Researcher: The target is a phosphopantetheine-binding protein from Actinomycetes, possibly a single domain of it, and the binder is an antibody Fv.

Target sequence: MLAPVHAITTELIVGLIQAQVPDLGAEIPLSGDTDLWAAGMDSLSSVAVIVAVEEECDVEFPDELLTREVFSSAASIAAAVRSLT

Starting design: VH: DVQLQESGPSLVKPSQTLSLTCSVTGDSVTEDSWSWIRKFPGNRLEYMGFVDKDGDTYYNPSLKSRISITRDTSKNQYYLDLNSVTTEDTATYYCANDDDGYWGQGTLVTVSA VL: DIVLTQSPATLSVTPGNSVSLSCRASQSVKHYLHWYQQKSHESPRLLIKYVSVLDSGIPSRFSGSGSGTDFTLSINSVETEDFGMYFCQQIRELPVTFGGGTKLEIK

Predicted complex (target, then binder):
Amino acid sequence: MLAPVHAITTELIVGLIQAQVPDLGAEIPLSGDTDLWAAGMDSLSSVAVIVAVEEECDVEFPDELLTREVFSSAASIAAAVRSLT
Amino acid sequence: DVQLQESGPSLVKPSQTLSLTCSVTGDSVTEDSWSWIRKFPGNRLEYMGFVDKDGDTYYNPSLKSRISITRDTSKNQYYLDLNSVTTEDTATYYCANDDDGYWGQGTLVTVSA
Amino acid sequence: DIVLTQSPATLSVTPGNSVSLSCRASQSVKHYLHWYQQKSHESPRLLIKYVSVLDSGIPSRFSGSGSGTDFTLSINSVETEDFGMYFCQQIRELPVTFGGGTKLEIK
């Protein structure tokens, strides 16, 4: 809540996903552990999420992190971002 | 389950030091960052500073020369000291934790001769 | 310091109607924007984190949107317990700053 530095939190990533793919979680709110592919993220929406995360967090994902597994949840995305900082 | 409670004097004279205590239950003071925030008459909120998990502090530059935040891990408390107060320091003072965004109930401190 | 400007200062509404509250930042805060509610004689209560993420226990009639410098808190079908003060807060940079608040009152 009062994190005074640019902490990369799972909830920040949830907020970014909600902005980029508003139809995800239309019936059940997204959580950090929601399987994004099962919830309806597709190839196009995943690219929008990648770009938004890179811009918000000032990172560039290396190719080895651009995987279905890393982008399967907000929690796994947050962990990948933290590994780059 | 984290609860915060402010305590201290409700009236302080100009030029004195305002000293407040925040008592924490439901979590250890070493496991979070702990802030002081004040609300002036007229609903303006001002962030004053924090003490983090390592005991390191941040103070708002507007208060830097007058403010000190400390903690006592054995009592599970942290403290605000604000030196050389004036009537413009009259406010409701809140303690708050970082992880959950929980605030104490607030304590009104009036600075008056 | 990042200045947050909330409008309107006071918003009068009949229960059952919907409202939107505005918060504008003097520079981009990205998604580092939170919303609080404070009722009379109570401490602030966190409502929404990171623009749009509802805190635990917050009713779904509350929602948030925006990014960068322009943000909105929306309340669908206002209930009588919703009257009070609403503040936005940025945590993008120190010092943490708050908006001046919007008072939501019964019409």

Where is the site?

Modeller: It covers the target's N-terminal segment, the helix from E11 to A19, and an acidic patch of E55, E56 and D58. H: and L: mark the antibody's heavy and light chains, each numbered sequentially; residues without a prefix are the target's. All structures and outcomes here are computed, and none is confirmed by experiment.

Researcher: Take H:G101E with L:R92D. The glycine in CDR-H3 grazes M1, while the arginine in CDR-L3 lies against H6 and hydrogen-bonds to it through side chain and backbone. What happens?

Modeller: Computed binding goes down sharply, and no reliable pose emerges. Added negative charge may suit this acidic target poorly, or losing the arginine's contacts may matter, but neither substitution can be singled out.

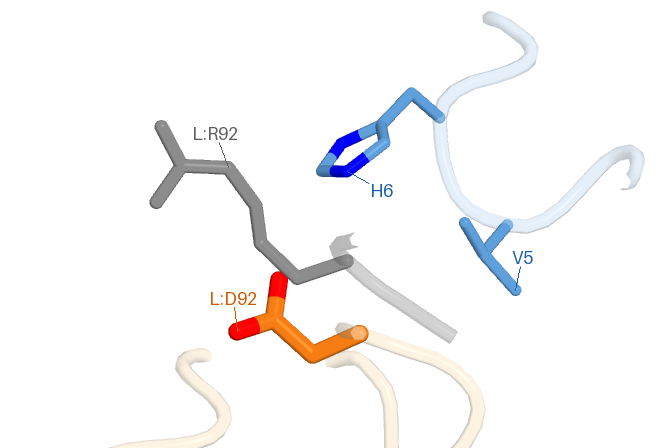
L:R92D near V5 and H6, with the old side chain in gray, the new one in orange and target residues in blue. These views use one predicted model apiece and draw its polar contacts as dashes; some don't hold up in repeat predictions, and the text doesn't count them.

Researcher: What about L:L94M? That CDR-L3 leucine rests on P4.

Modeller: The variant ranks about level with the starting design. Methionine lies against V5 instead, and H:F50 loses touch with P4. One hydrophobic contact seems to substitute for another, so the leucine stays.

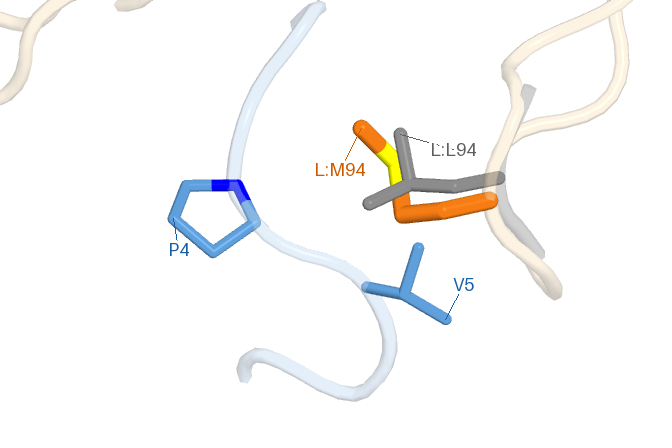
L:L94M beside target residues P4 and V5.

Researcher: H:S35, in CDR-H1, only brushes L2. How does H:S35M fare?

Modeller: It underperforms in silico. Methionine finds no stable partner on the target. L:L94 picks up V5, but H:F50 loses P4 and H:D98 loses its packing and hydrogen bond with A3. The extra bulk probably disturbs the neighbours that hold the N-terminal segment.

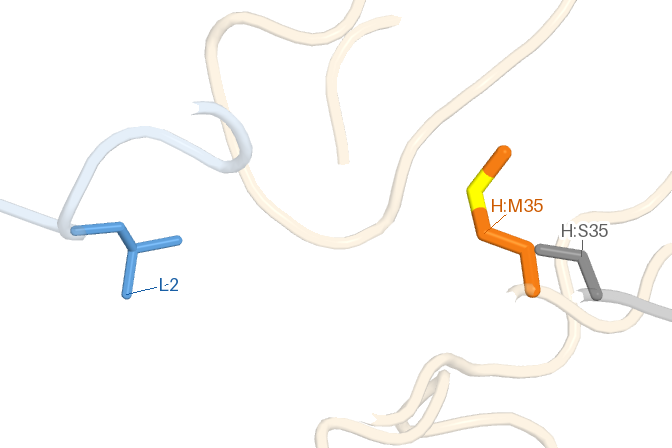
H:S35M with target residue L2.

Researcher: In the same loop, H:E31 has no lasting contact with the target. What does H:E31S do?

Modeller: Predicted affinity is essentially unchanged, and the substitution is not kept. Serine makes no lasting contact either. H:F50 and L:L94 both lose P4, and L:R92 loses its backbone bond to H6; the contacts don't explain these distant changes.

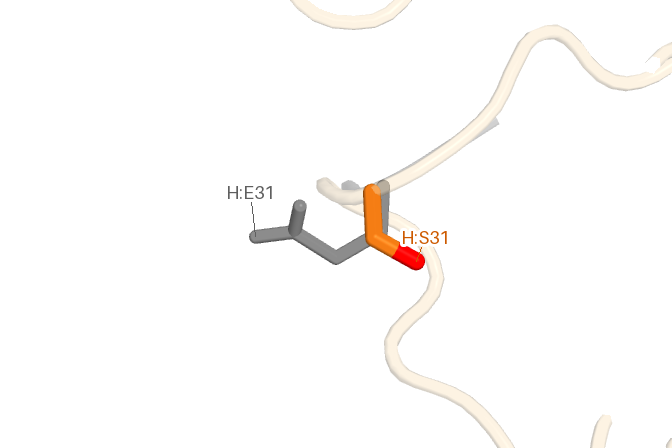
H:E31S, with no target residue near enough to be drawn.

Researcher: H:D98, in CDR-H3, hydrogen-bonds backbone to backbone with M1, bonds to the backbone of L2 and A3, and leans on A3. And with H:D98V?

Modeller: That is predicted to weaken binding greatly, leaving no dependable pose. Valine's side chain cannot accept hydrogen bonds, so the exposed backbone at the target's N-terminus probably loses a polar partner.

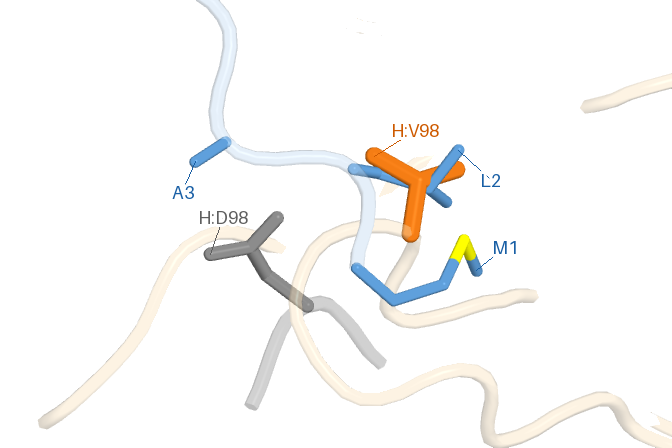
H:D98V laid onto the earlier design's pose, near M1, L2 and A3.

Researcher: Consider L:H31T in CDR-L1. The histidine sits against L16 and E56, and its backbone hydrogen-bonds to E56.

Modeller: This variant ranks far lower and cannot be placed with confidence. Threonine is short and branched, and probably cannot fill the space the ring occupies between the helix and the acidic patch.

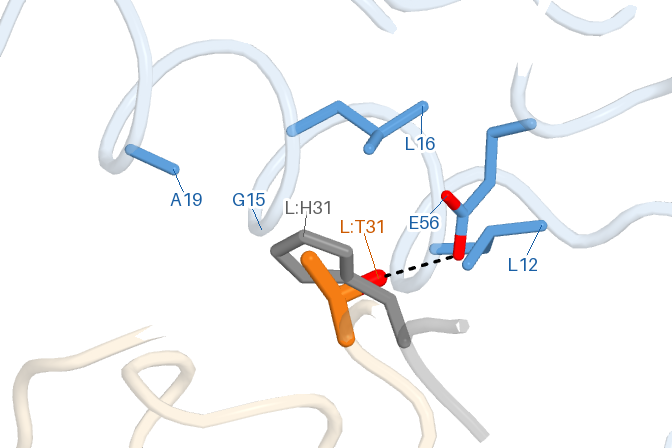
L:H31T among L12, G15, L16, A19 and E56.

Researcher: H:F50 in CDR-H2 touches P4, and L:V53 in CDR-L2 touches V14. How do H:F50L and L:V53I do together?

Modeller: The pair is expected to reduce affinity severely, with no trustworthy pose. Leucine gives up a flat ring against the proline, and isoleucine might crowd the helix. Either or both could be responsible.

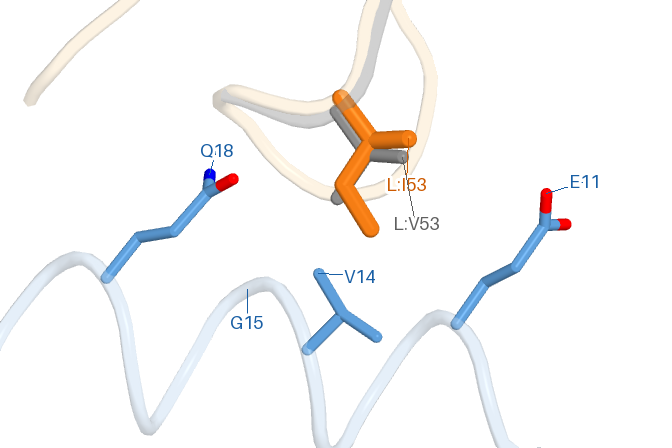
L:V53I laid onto the earlier design's pose, near E11, V14, G15 and Q18.

Researcher: Suppose H:F50Y comes with H:K53D, both in CDR-H2. The phenylalanine rests on P4, and the lysine has no regular target contact.

Modeller: Computed binding goes up, making this the best design so far, and both substitutions carry forward. Tyrosine lies on A3, while the aspartate makes no regular contact. H:Y47 loses L2, and H:D98 stops packing against A3. The ring's new position or the loop's altered charge could help, but the contacts don't settle which.

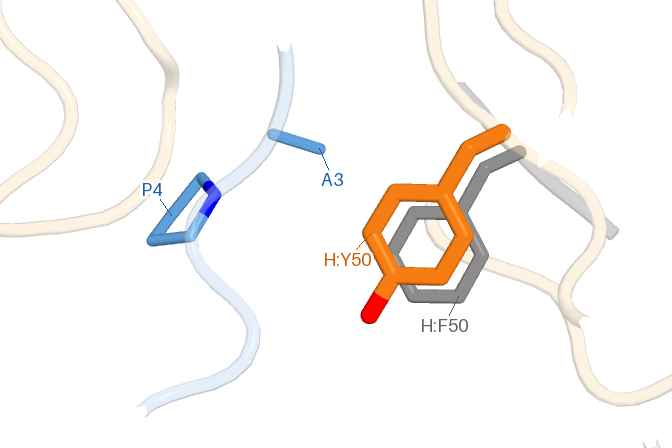
H:F50Y beside target residues A3 and P4.

Researcher: On that background, L:Y32 in CDR-L1 lies against L12. What comes of L:Y32R?

Modeller: It outperforms the best design so far in silico and takes its place. Arginine hydrogen-bonds to the backbone of V5 and A7 and forms a salt bridge with E56, while L:K30 gains a bond to the backbone of E55. The broad, positive guanidinium group seems well suited to a spot where backbone carbonyls and a carboxylate meet.

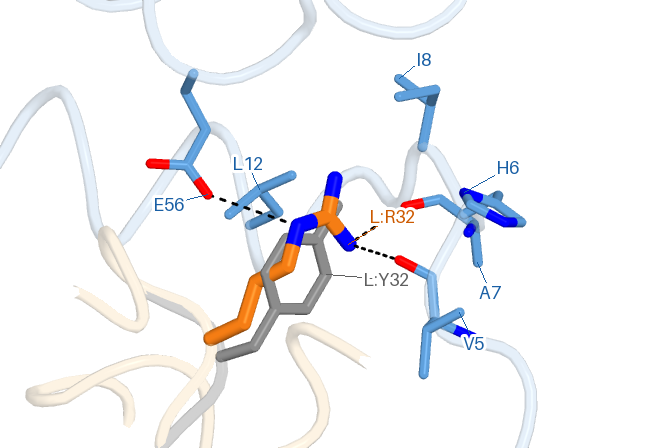
L:Y32R among V5, H6, A7, I8, L12 and E56.

Researcher: L:S52, in CDR-L2, hydrogen-bonds to Q18 through both side chain and backbone. What is the effect of L:S52G?

Modeller: There is little change in predicted binding, and serine is retained. Glycine preserves the backbone bond to Q18, which suggests the hydroxyl is dispensable. Elsewhere, H:D98 gains bonds to the backbone of M1 and A3 and stops packing against L2.

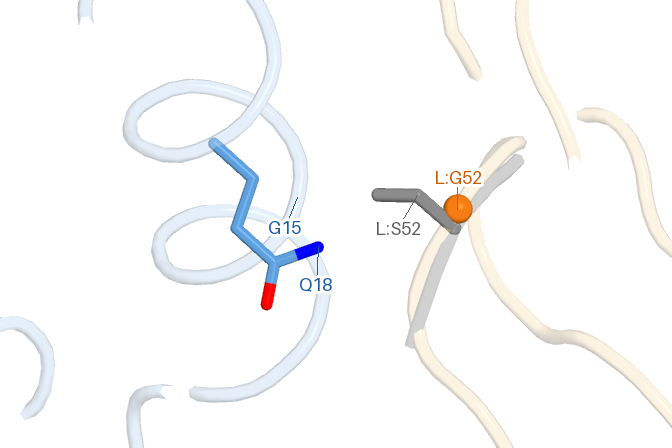
L:S52G near target residues G15 and Q18.

Researcher: Nearby, L:Y50 hydrogen-bonds to T9 and lies across T9, E11 and L12. How does L:Y50G compare?

Modeller: It falls far behind in silico, without a credible pose. Glycine removes both ring and hydroxyl, presumably leaving a gap at the start of the helix.

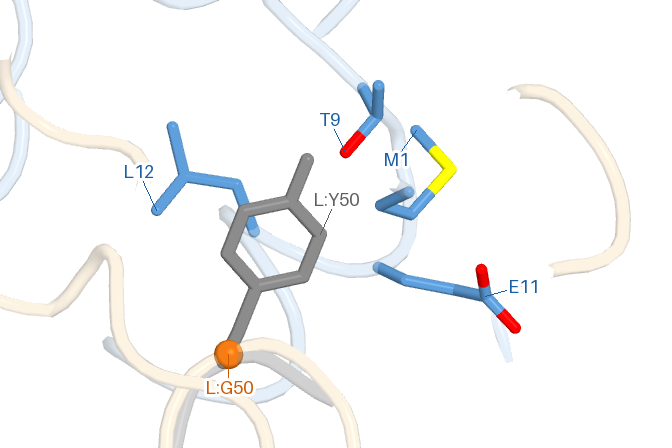
L:Y50G laid onto the earlier design's pose, near M1, T9, E11 and L12.

Researcher: And L:Y50Q, replacing that same tyrosine on T9, E11 and L12?

Modeller: Computed binding again goes down steeply, and the pose is uncertain. Glutamine can form hydrogen bonds, so polarity alone appears insufficient. Together, these variants suggest that the ring's broad surface matters, perhaps also for positioning the hydroxyl.

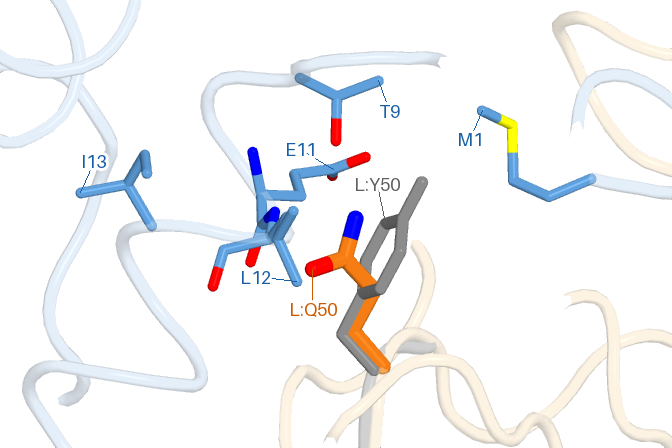
L:Y50Q laid onto the earlier design's pose, near M1, T9, E11, L12 and I13.

Researcher: Back at the serine that bonds to Q18, what does L:S52D give?

Modeller: A large predicted loss of affinity, with no convincing pose. Since glycine is tolerated, losing the hydroxyl is an unlikely cause. More plausibly, aspartate brings too much bulk or an unpaired charge close to the helix.

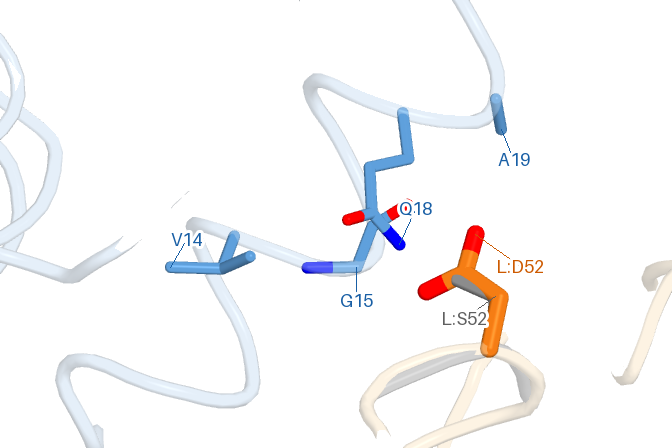
L:S52D laid onto the earlier design's pose, near V14, G15, Q18 and A19.

Researcher: L:I91, in CDR-L3, is in contact with L2. What about L:I91L?

Modeller: It ranks about the same, so isoleucine remains. The pose shifts, and leucine only grazes V5. H:Y50 gains P4, while H:D98 loses its packing with L2 and L:K49 its packing with E11. These changes may roughly cancel.

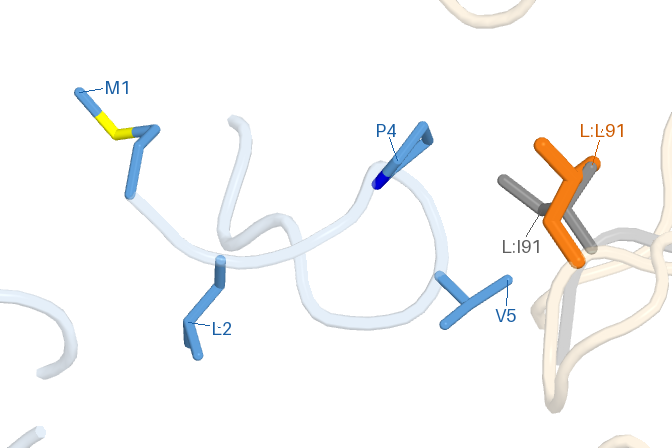
L:I91L near M1, L2, P4 and V5.

Researcher: L:V96, in the same loop, also touches L2. How does L:V96I turn out?

Modeller: It is expected to enhance affinity, and joins the best design so far. The pose shifts, with isoleucine settling against P4 and V5; H:Y50 gains P4, and H:D98 no longer packs against L2. The slightly longer side chain probably fits this hydrophobic patch more snugly.

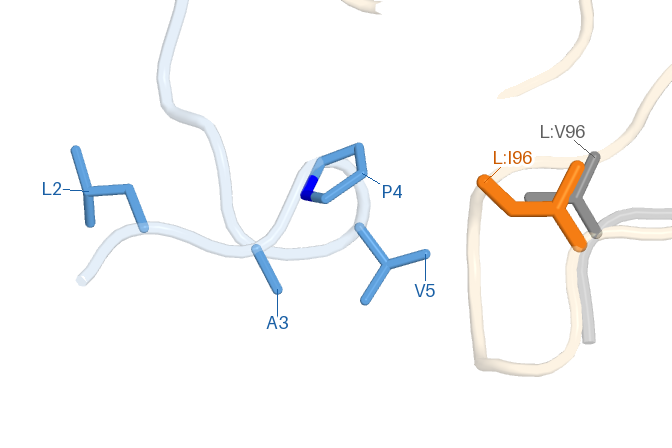
L:V96I beside L2, A3, P4 and V5.

Researcher: L:R32 bonds to the backbone of V5 and A7 and pairs with E56. What happens with L:R32K?

Modeller: The variant ranks lower, so arginine stays. Lysine only skims V5, L12 and E56. The pose shifts and H:Y50 loses P4, although H:D98 gains packing with L2 and bonds to the backbone of L2 and A3. Positive charge alone seems inadequate, probably because lysine's compact amino group cannot span the partners that arginine reaches.

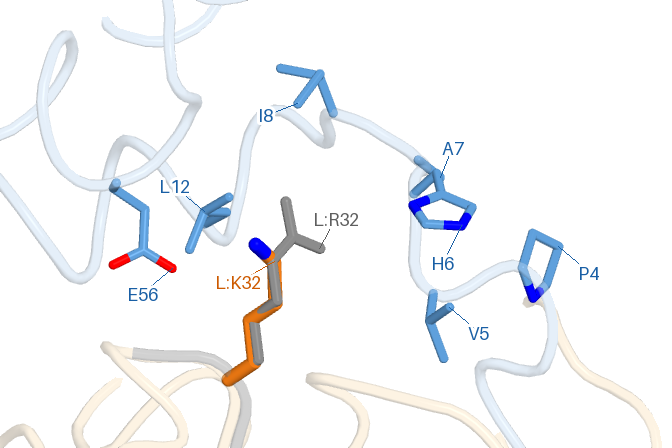
L:R32K among P4, V5, H6, A7, I8, L12 and E56.

Researcher: Which design is best overall?

Modeller: The one carrying H:F50Y, H:K53D, L:Y32R and L:V96I. It ranks far higher than the starting design, and its predicted interface is confident.

Final design: VH: DVQLQESGPSLVKPSQTLSLTCSVTGDSVTEDSWSWIRKFPGNRLEYMGYVDDDGDTYYNPSLKSRISITRDTSKNQYYLDLNSVTTEDTATYYCANDDDGYWGQGTLVTVSA VL: DIVLTQSPATLSVTPGNSVSLSCRASQSVKHRLHWYQQKSHESPRLLIKYVSVLDSGIPSRFSGSGSGTDFTLSINSVETEDFGMYFCQQIRELPITFGGGTKLEIK

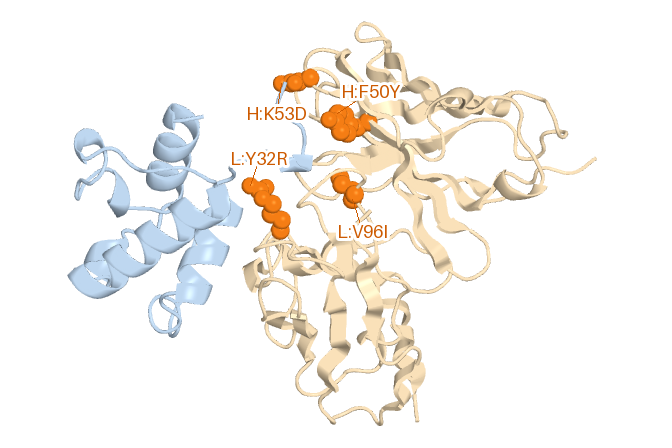
The whole final complex, with the target in pale blue, the binder in pale orange and side chains that differ from the start as orange spheres.

Researcher: So what does this target want from a binder?

Modeller: At the acidic patch, the predictions favor positive side chains with the right reach. Arginine at L:32 links E56 to the backbone of V5 and A7, and does better than tyrosine or lysine. L:K30 pairs with D58, and L:H31 lies against G15 and L16, where histidine is preferred to threonine.

Along the helix, they favor tyrosine at L:50, covering E11 and L12 and bonding to T9. Beside it, the framework residue L:K49 pairs with E11 and L:V53 meets V14. L:52 should be small and uncharged, with its backbone bonding to Q18.

At the N-terminal segment, they favor hydrophobic packing on A3, P4 and V5, supplied by H:Y50, L:L94 and L:I96, although the tyrosine's own benefit is not isolated. Aspartate is preferred to valine at H:98, but its backbone partners vary with the pose: in the final design it rests on P4, while H:D52 and H:D54 meet M1.

The predictions argue against stripping the ring from L:50, putting aspartate at L:52 or enlarging H:35 to methionine. They also disfavor H:G101E with L:R92D, and H:F50L with L:V53I, though only as pairs.